# Shaping a nanobody against a DUF488 family protein

The target was a DUF488 family protein from Bacilli, or possibly one domain of it, and the binder was a nanobody. All structures and effects on binding described here came from computational prediction, and none was measured in a laboratory.

Target sequence: MIQKKRIYDQYLADSDGKRILVDRLWPRGVKKSDAHVDDWAKALAPSNGLRKAWHQGDIDYSRFAQDYQKELSESDDAQAYCQKLLDWESQGTVTLLYAAKNQEENHVLVLMDYLDQFNKETEK

Starting nanobody: EVQLVESGGGLVQAGGSLRLFCAASGFTDSGGIMAWLRQAPGKRREWVALISKDGLALYADSVKDRFTISRDNAKNTVSLQMNSLKPEDTAIYFCARRLSVALWLWGQGTQVTVSS

Co-folded model of the target and the binder:
Amino acid sequence: MIQKKRIYDQYLADSDGKRILVDRLWPRGVKKSDAHVDDWAKALAPSNGLRKAWHQGDIDYSRFAQDYQKELSESDDAQAYCQKLLDWESQGTVTLLYAAKNQEENHVLVLMDYLDQFNKETEK
Amino acid sequence: EVQLVESGGGLVQAGGSLRLFCAASGFTDSGGIMAWLRQAPGKRREWVALISKDGLALYADSVKDRFTISRDNAKNTVSLQMNSLKPEDTAIYFCARRLSVALWLWGQGTQVTVSS
Repeated sequence: MIQKKRIYDQYLADSDGKRILVDRLWPRGVKKSDAHVDDWAKALAPSNGLRKAWHQGDIDYSRFAQDYQKELSESDDAQAYCQKLLDWESQGTVTLLYAAKNQEENHVLVLMDYLDQFNKETEK
Repeated sequence: EVQLVESGGGLVQAGGSLRLFCAASGFTDSGGIMAWLRQAPGKRREWVALISKDGLALYADSVKDRFTISRDNAKNTVSLQMNSLKPEDTAIYFCARRLSVALWLWGQGTQVTVSS
């Protein structure tokens, strides 16, 4: 299964499985030696311009989600990572790590929806 | 017609190296994700390595640091350098190229056999 967790939350070695950071920048205040990050998938993060537009209020969450999913679909690197995440998921739990504080509106929720659609298309 | 043709397989001693090649022909562009997969007897086919058109390479844990995938977009080729080979690496190795999210084109495969 694929799940999300803030990188600041407790590391659960028995249940977190593969821990994949999906932020563009390394989280503030986190030592790499303490983070238990298995891979840093920068290619899955929203572009800097899109992140700024959303944080500054220039676009709402719905527009952010649409534009971010378009970025994912148009990036060959992001597509390769999507395929790899599904391969890891077939072997166990994948935990997507992120720093954002808003638990109801964040890029990881958008990414998880995208991966669910991606998985359904590959199962055909 | 579009085709993927693998070469470079064979018999090698444990600890040895092989380099696999895959030539893609009939494609109108150099784009798309390319991959190597393998299937050992009695096992399902597994991903070995993926490479994006921009050169991002991703590996199965079992081959990381031993295998290197690379591509030449001008020649439409992908290769797999396999070092420190183990008997567990014995399999048919397939080249693959993604045509769409749901559709991959596969080559016919090349046998790699690693003896102890």

Residues are numbered sequentially along each chain, without an antibody numbering scheme.

The starting design lay across a target helix running through D76 to D87. The nanobody's CDR2 loop supplied most of the contacts, including three leucines, L50, L56 and L58. Binder I33 in CDR1, and R98 and W104 in CDR3, met the same helix, while V101 reached target F118. From the framework, W47 rested on target Q83 and D87, and D61 formed a salt bridge with target K18.

Each variant was built on, and compared with, the best design so far, called the reference.

## L50K, S52Q and L56Y

All three mutations fell in CDR2. L50 had packed on target Q83 and K84, S52 had touched target D76 and hydrogen-bonded to D77, and L56 had lain against target D77 and Y81.

This variant was predicted to perform far worse than the reference. It had no reliable pose from which to read contacts. Crowding or a lysine near target K84 could have contributed, but the mutations could not be separated.

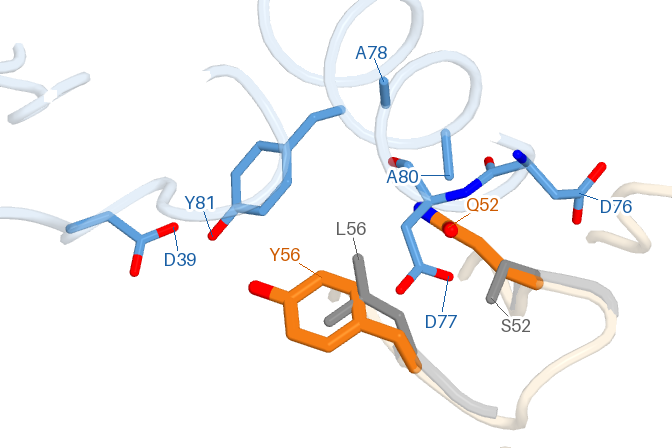
S52Q and L56Y laid onto the earlier pose near target D76, D77 and Y81, with old side chains gray, new ones orange and target residues blue. In every panel, a dashed line is a polar contact in that particular model; the text goes by what most predictions agree on, which may be fewer bonds.

## L50P, K53V and L58S

Besides L50, this variant changed K53, whose backbone had hydrogen-bonded to target D76, and L58, which had covered target A80, Y81 and K84.

The modelled complex was much less stable, with no dependable binding position. Proline may have distorted the backbone, and serine offered little nonpolar surface.

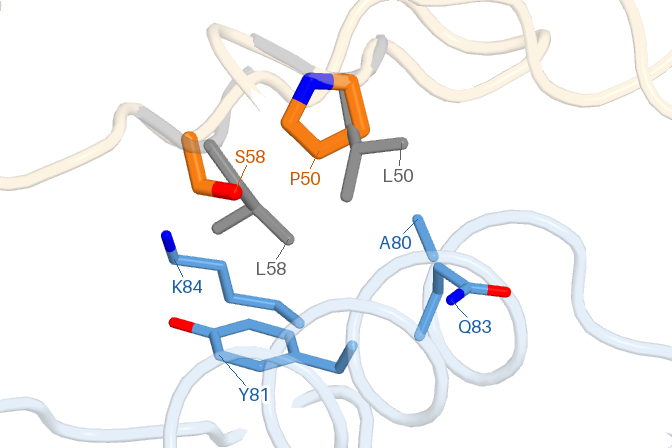
L58S and L50P laid onto the earlier pose beside target A80, Y81, Q83 and K84.

## L56E

Here L56, the leucine against target D77 and Y81, alone became glutamate.

Predicted affinity fell sharply, and the nanobody could not be placed with confidence. The mutation probably both weakened packing on the tyrosine ring and brought a repelling charge toward D77.

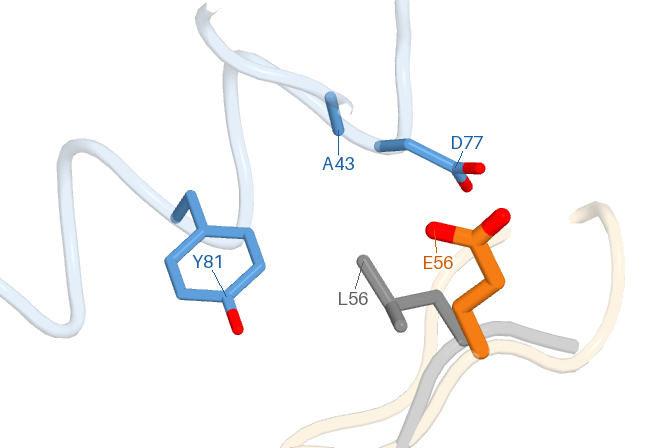
L56E laid onto the earlier pose near target D77 and Y81.

## L50R

Arginine replaced the leucine that had packed on target Q83 and K84.

The L50R form was computed to do far worse than the reference, and its pose was uncertain. Leucine can rest on the carbon stems of polar side chains, whereas a long cation would probably fit poorly beside K84.

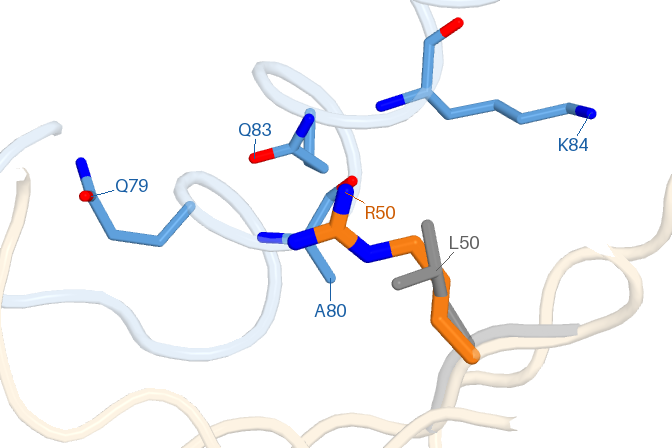
L50R laid onto the earlier pose near target Q83 and K84.

## S52N

Binder S52 had sat against target D76 and D77, hydrogen-bonding to the latter.

Following S52N, the predicted complex was far less stable and lacked a trustworthy pose. Asparagine can also donate hydrogen bonds, so its greater size or different geometry was the likelier problem.

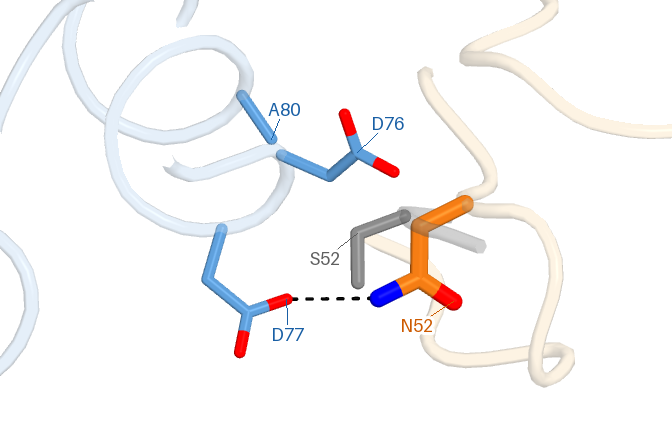
S52N with target D76, D77 and A80.

## L50T, L56I and R98L

Two CDR2 leucines, L50 on target Q83 and K84 and L56 on target D77 and Y81, became beta-branched residues. R98, which had packed on and hydrogen-bonded to target Q79, became leucine.

Expected affinity dropped steeply, and no convincing arrangement emerged. Altered packing, the loss of arginine's hydrogen-bond donors, or both may have been responsible.

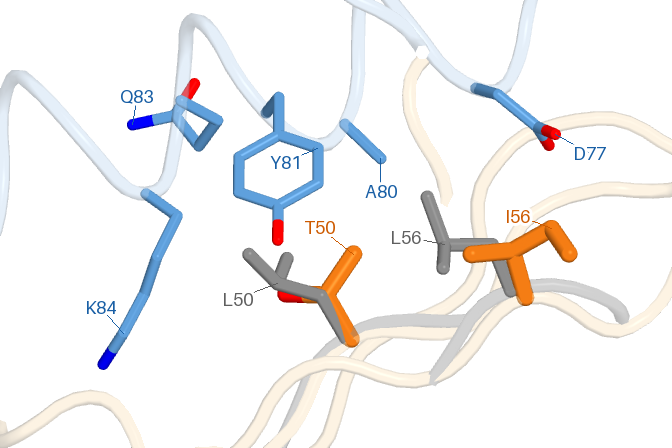
L50T and L56I laid onto the earlier pose near target D77, Y81, Q83 and K84.

## K53N, L58D and Y59D

The backbones of binder K53 and Y59 had hydrogen-bonded to target D76 and K84 respectively, and L58 had packed on target A80, Y81 and K84.

The prediction put this variant far below the reference, with its position unresolved. Although aspartates might pair with K84, one of them replaced a leucine on a largely nonpolar patch, a plausible but unisolated cause.

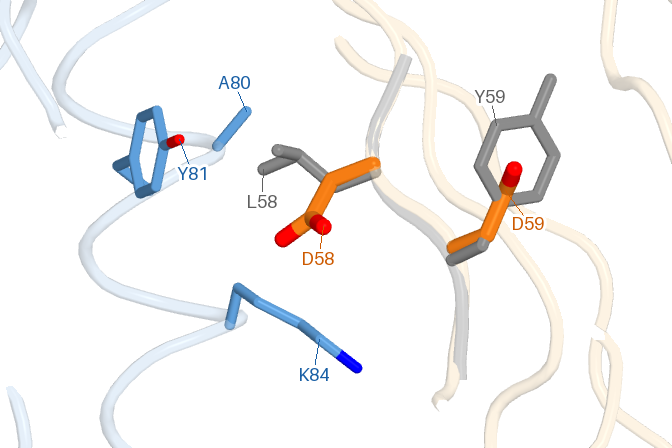
L58D and Y59D laid onto the earlier pose beside target A80, Y81 and K84.

## D54Y

Binder D54 had held its negative charge close to that of target D77.

With tyrosine there, the computed complex was much less stable and had no well-defined pose. Removing the like charge was therefore not enough, perhaps because the ring was too bulky for this turn.

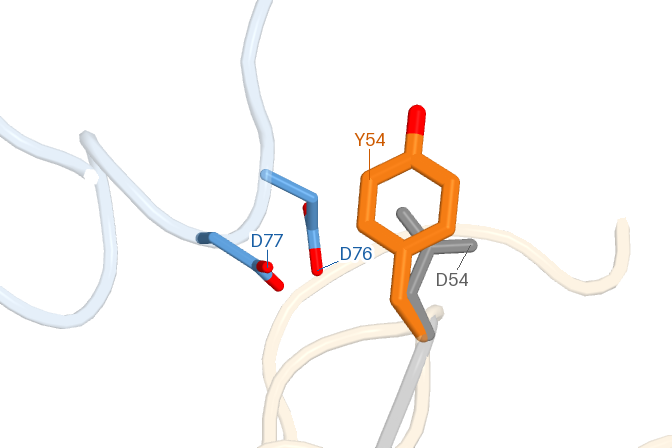
D54Y laid onto the earlier pose near target D76 and D77.

## I33V

This CDR1 mutation took one carbon from a side chain that had packed on target Q79 and A80.

Under I33V, predicted affinity went up. Valine kept both contacts, added packing on target D76 and hydrogen-bonded to it through the backbone, while binder A102 reached target E121. The smaller residue probably let the loop settle closer. This variant became the reference.

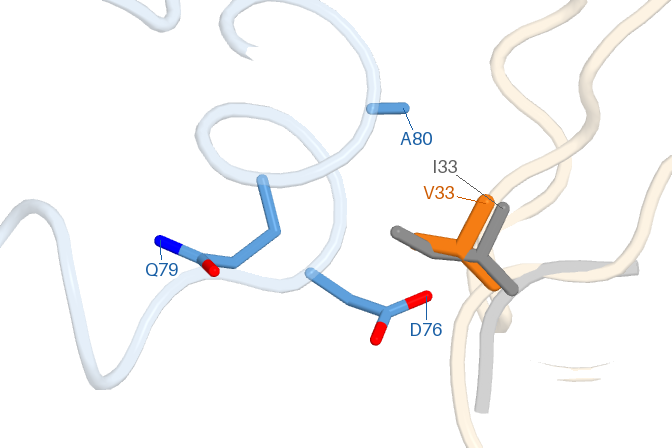
I33V with target D76, Q79 and A80.

## V33Y, K53R and R98N

V33 had touched target D76, Q79 and A80, K53 had also contacted D76, and R98 had hydrogen-bonded to Q79.

This form was predicted to fare far worse than the reference and could not be positioned reliably. Tyrosine may have overfilled the space that suited valine, though the other mutations could also have mattered.

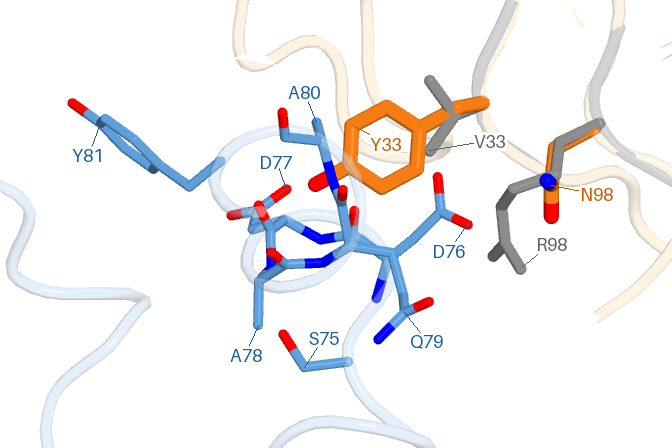
V33Y and R98N laid onto the earlier pose near target D76, Q79 and A80.

## S52K, K53R and W104Q

Binder S52 and K53 had engaged the acidic target pair D76 and D77, and W104 had packed on target Q83.

The modelled complex was far less stable. K52 formed a salt bridge with target D77 and R53 with D76, but the pose shifted and Q104 made no lasting contact. V33 lost its backbone bond to D76 and its packing on target A80, and L50 moved from target K84 to A80. The salt bridges, and new contacts between R98 and target F118, apparently could not offset the disturbed fit.

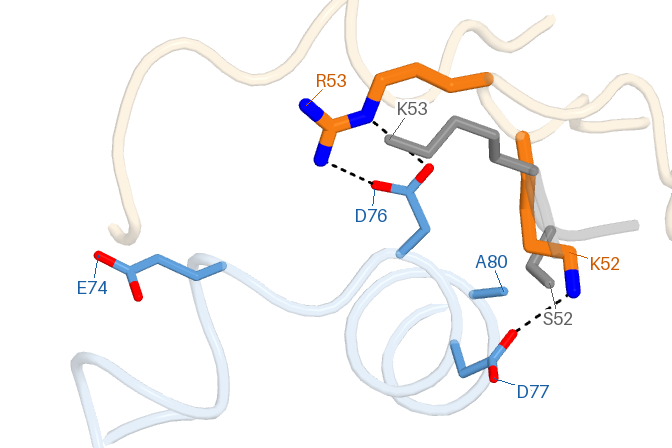
S52K and K53R with target E74, D76, D77 and A80.

## L58A

This mutation cut the leucine spanning target A80, Y81 and K84 down to a methyl group.

Computed affinity went down greatly, and the pose became unreliable. Since no charge or bulk was added, lost hydrophobic packing was the simplest explanation.

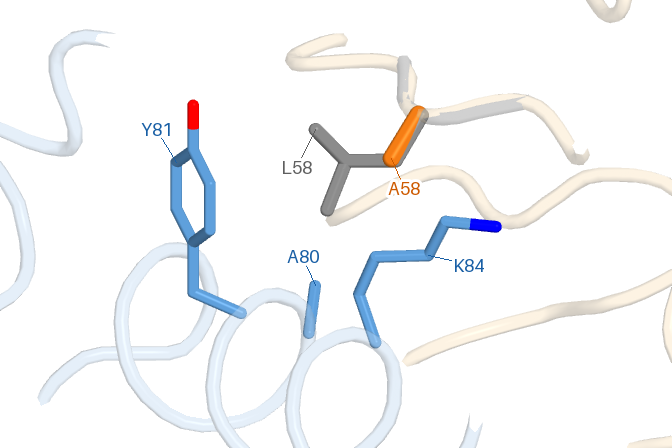
L58A laid onto the earlier pose beside target A80, Y81 and K84.

## V101T

In the reference, V101 of CDR3 had packed on target F118 and E121. Threonine has a similar shape but carries a hydroxyl.

The V101T form was predicted to outperform the reference. T101 itself had no persistent target contact. Instead, R98 moved its packing from target Q79 to F118, and W104 gained a hydrogen bond to target Q83, suggesting an indirect benefit from CDR3 resettling. This variant became the reference, carrying V33 and T101.

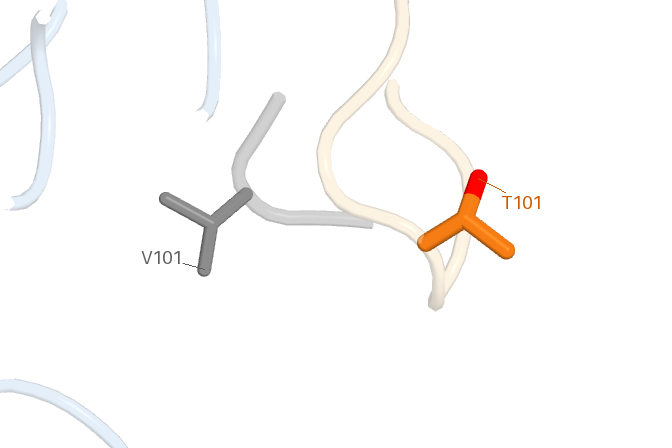
V101T, with the old binder laid onto the new pose and no target residue close enough to draw.

## L50F, L56Y and L103I

Aromatic residues replaced L50, on target Q83 and K84, and L56, on target D77 and Y81. Isoleucine replaced L103, which had only grazed target E121 and K124.

The predicted complex was much less stable, with no credible pose. The rings may have been too large for the leucine sites, although neither was tested alone.

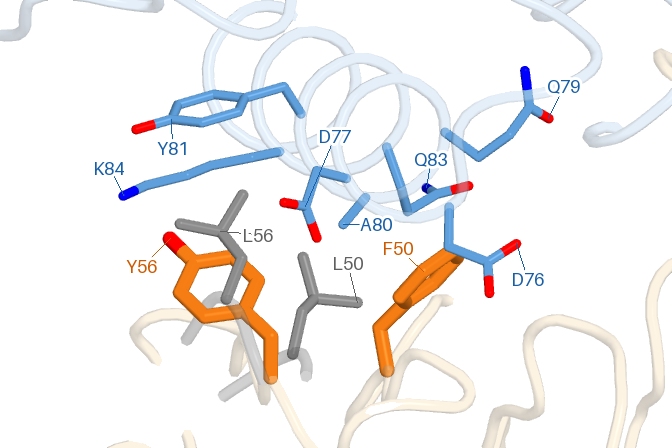
L50F and L56Y with target D77, Y81, Q83 and K84.

## L50R alongside V33 and T101

Arginine was tried in the updated reference, where L50 still packed on target Q83 and K84.

Expected affinity again fell steeply, and the placement was uncertain. The same result in two backgrounds pointed to a local mismatch of size or charge.

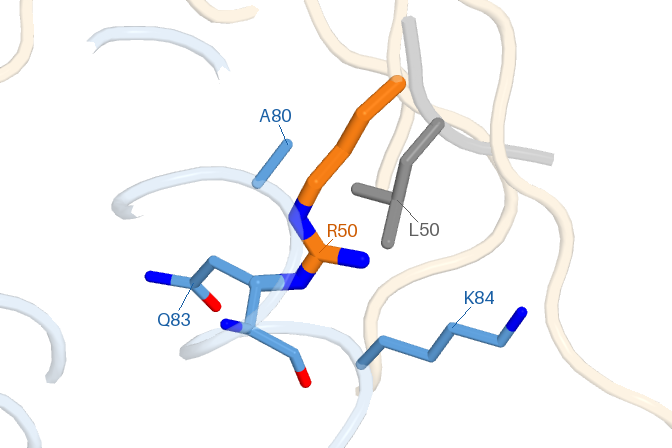
L50R with target A80, Q83 and K84.

## D54S, A57T and L103T

Binder D54 had sat near the like-charged target D77, A57 had made no steady contact, and L103 had brushed target E121 and K124.

This variant was computed to perform better than the reference. S54 hydrogen-bonded to D77, T103 packed on E121, and T57 stayed clear of the target. R98 also gained hydrogen bonds to target N119 and the F118 backbone, and T101 formed a backbone-to-backbone bond with target T122. Exchanging repulsion for a hydrogen bond and seating CDR3 more firmly were both plausible reasons, but no mutation could be credited alone. All three passed into the reference.

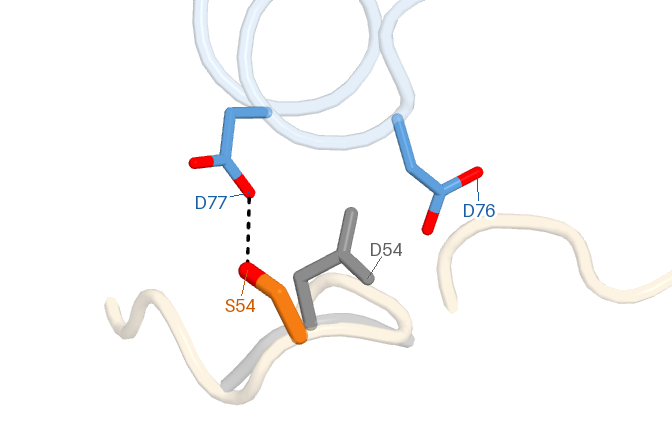
D54S with target D76 and D77.

## T101V

Valine returned to binder position 101, where the threonine's backbone had been hydrogen-bonding to target T122.

Following T101V, the modelled complex was far less stable. V101 packed on target F118 and A102 on E121, but the T122 bonds disappeared, as did R98's bonds to F118 and N119 and T103's packing on E121. Valine seemed to draw CDR3 onto F118 at the expense of this wider network.

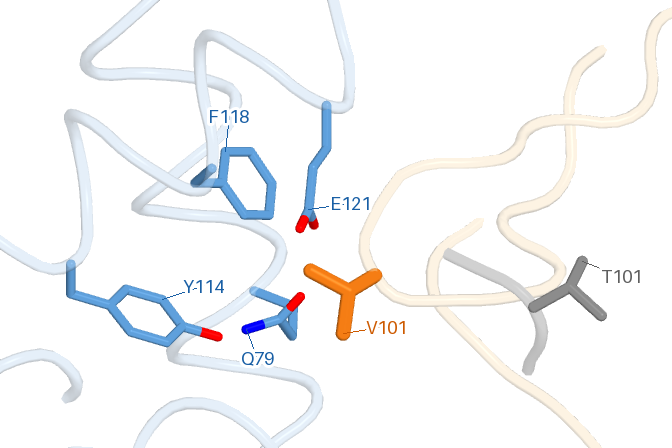
T101V, with the old binder laid onto the new pose, near target F118 and E121.

## T103Q

Binder T103, which had packed on target E121, became the longer glutamine.

Predicted affinity held roughly steady. Q103 also packed on E121, suggesting room for either polar residue. The reference kept threonine.

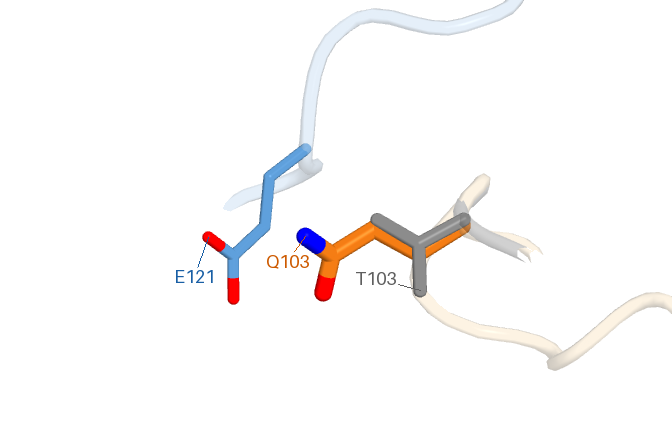
T103Q with target E121.

## The final design

The best design carried I33V, D54S, A57T, V101T and L103T. It was predicted to bind far better than the starting nanobody, with a confidently modelled interface.

Final nanobody: EVQLVESGGGLVQAGGSLRLFCAASGFTDSGGVMAWLRQAPGKRREWVALISKSGLTLYADSVKDRFTISRDNAKNTVSLQMNSLKPEDTAIYFCARRLSTATWLWGQGTQVTVSS

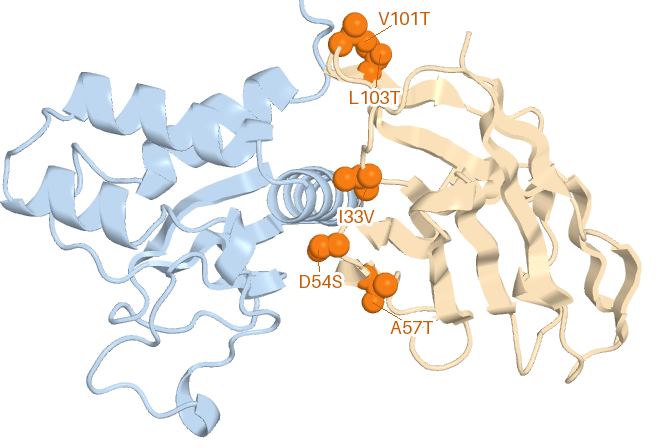
The whole final complex, with the target pale blue, the binder pale orange and side chains that differ from the start as orange spheres.

## What this target wants from a binder

The predictions favored keeping leucines at binder positions 50, 56 and 58 against the target helix, particularly over A80, Y81, Q83 and K84. A compact valine suited position 33. Beside target D77, the best design used small hydrogen-bond donors, the serines at 52 and 54. Binder W47, D61 and the backbones of K53 and Y59 added contacts that were never tested individually.

In CDR3, the predictions favored threonine over valine at 101, in an arrangement where R98 engaged target F118 and N119, the T101 backbone met target T122, and W104 held target Q83 and N119. Position 103 accepted threonine or glutamine.

The predictions argued against arginine at 50, glutamate at 56, shrinking the leucine at 58, and larger residues at 52 or 54. Close fit appeared to matter more than added salt bridges.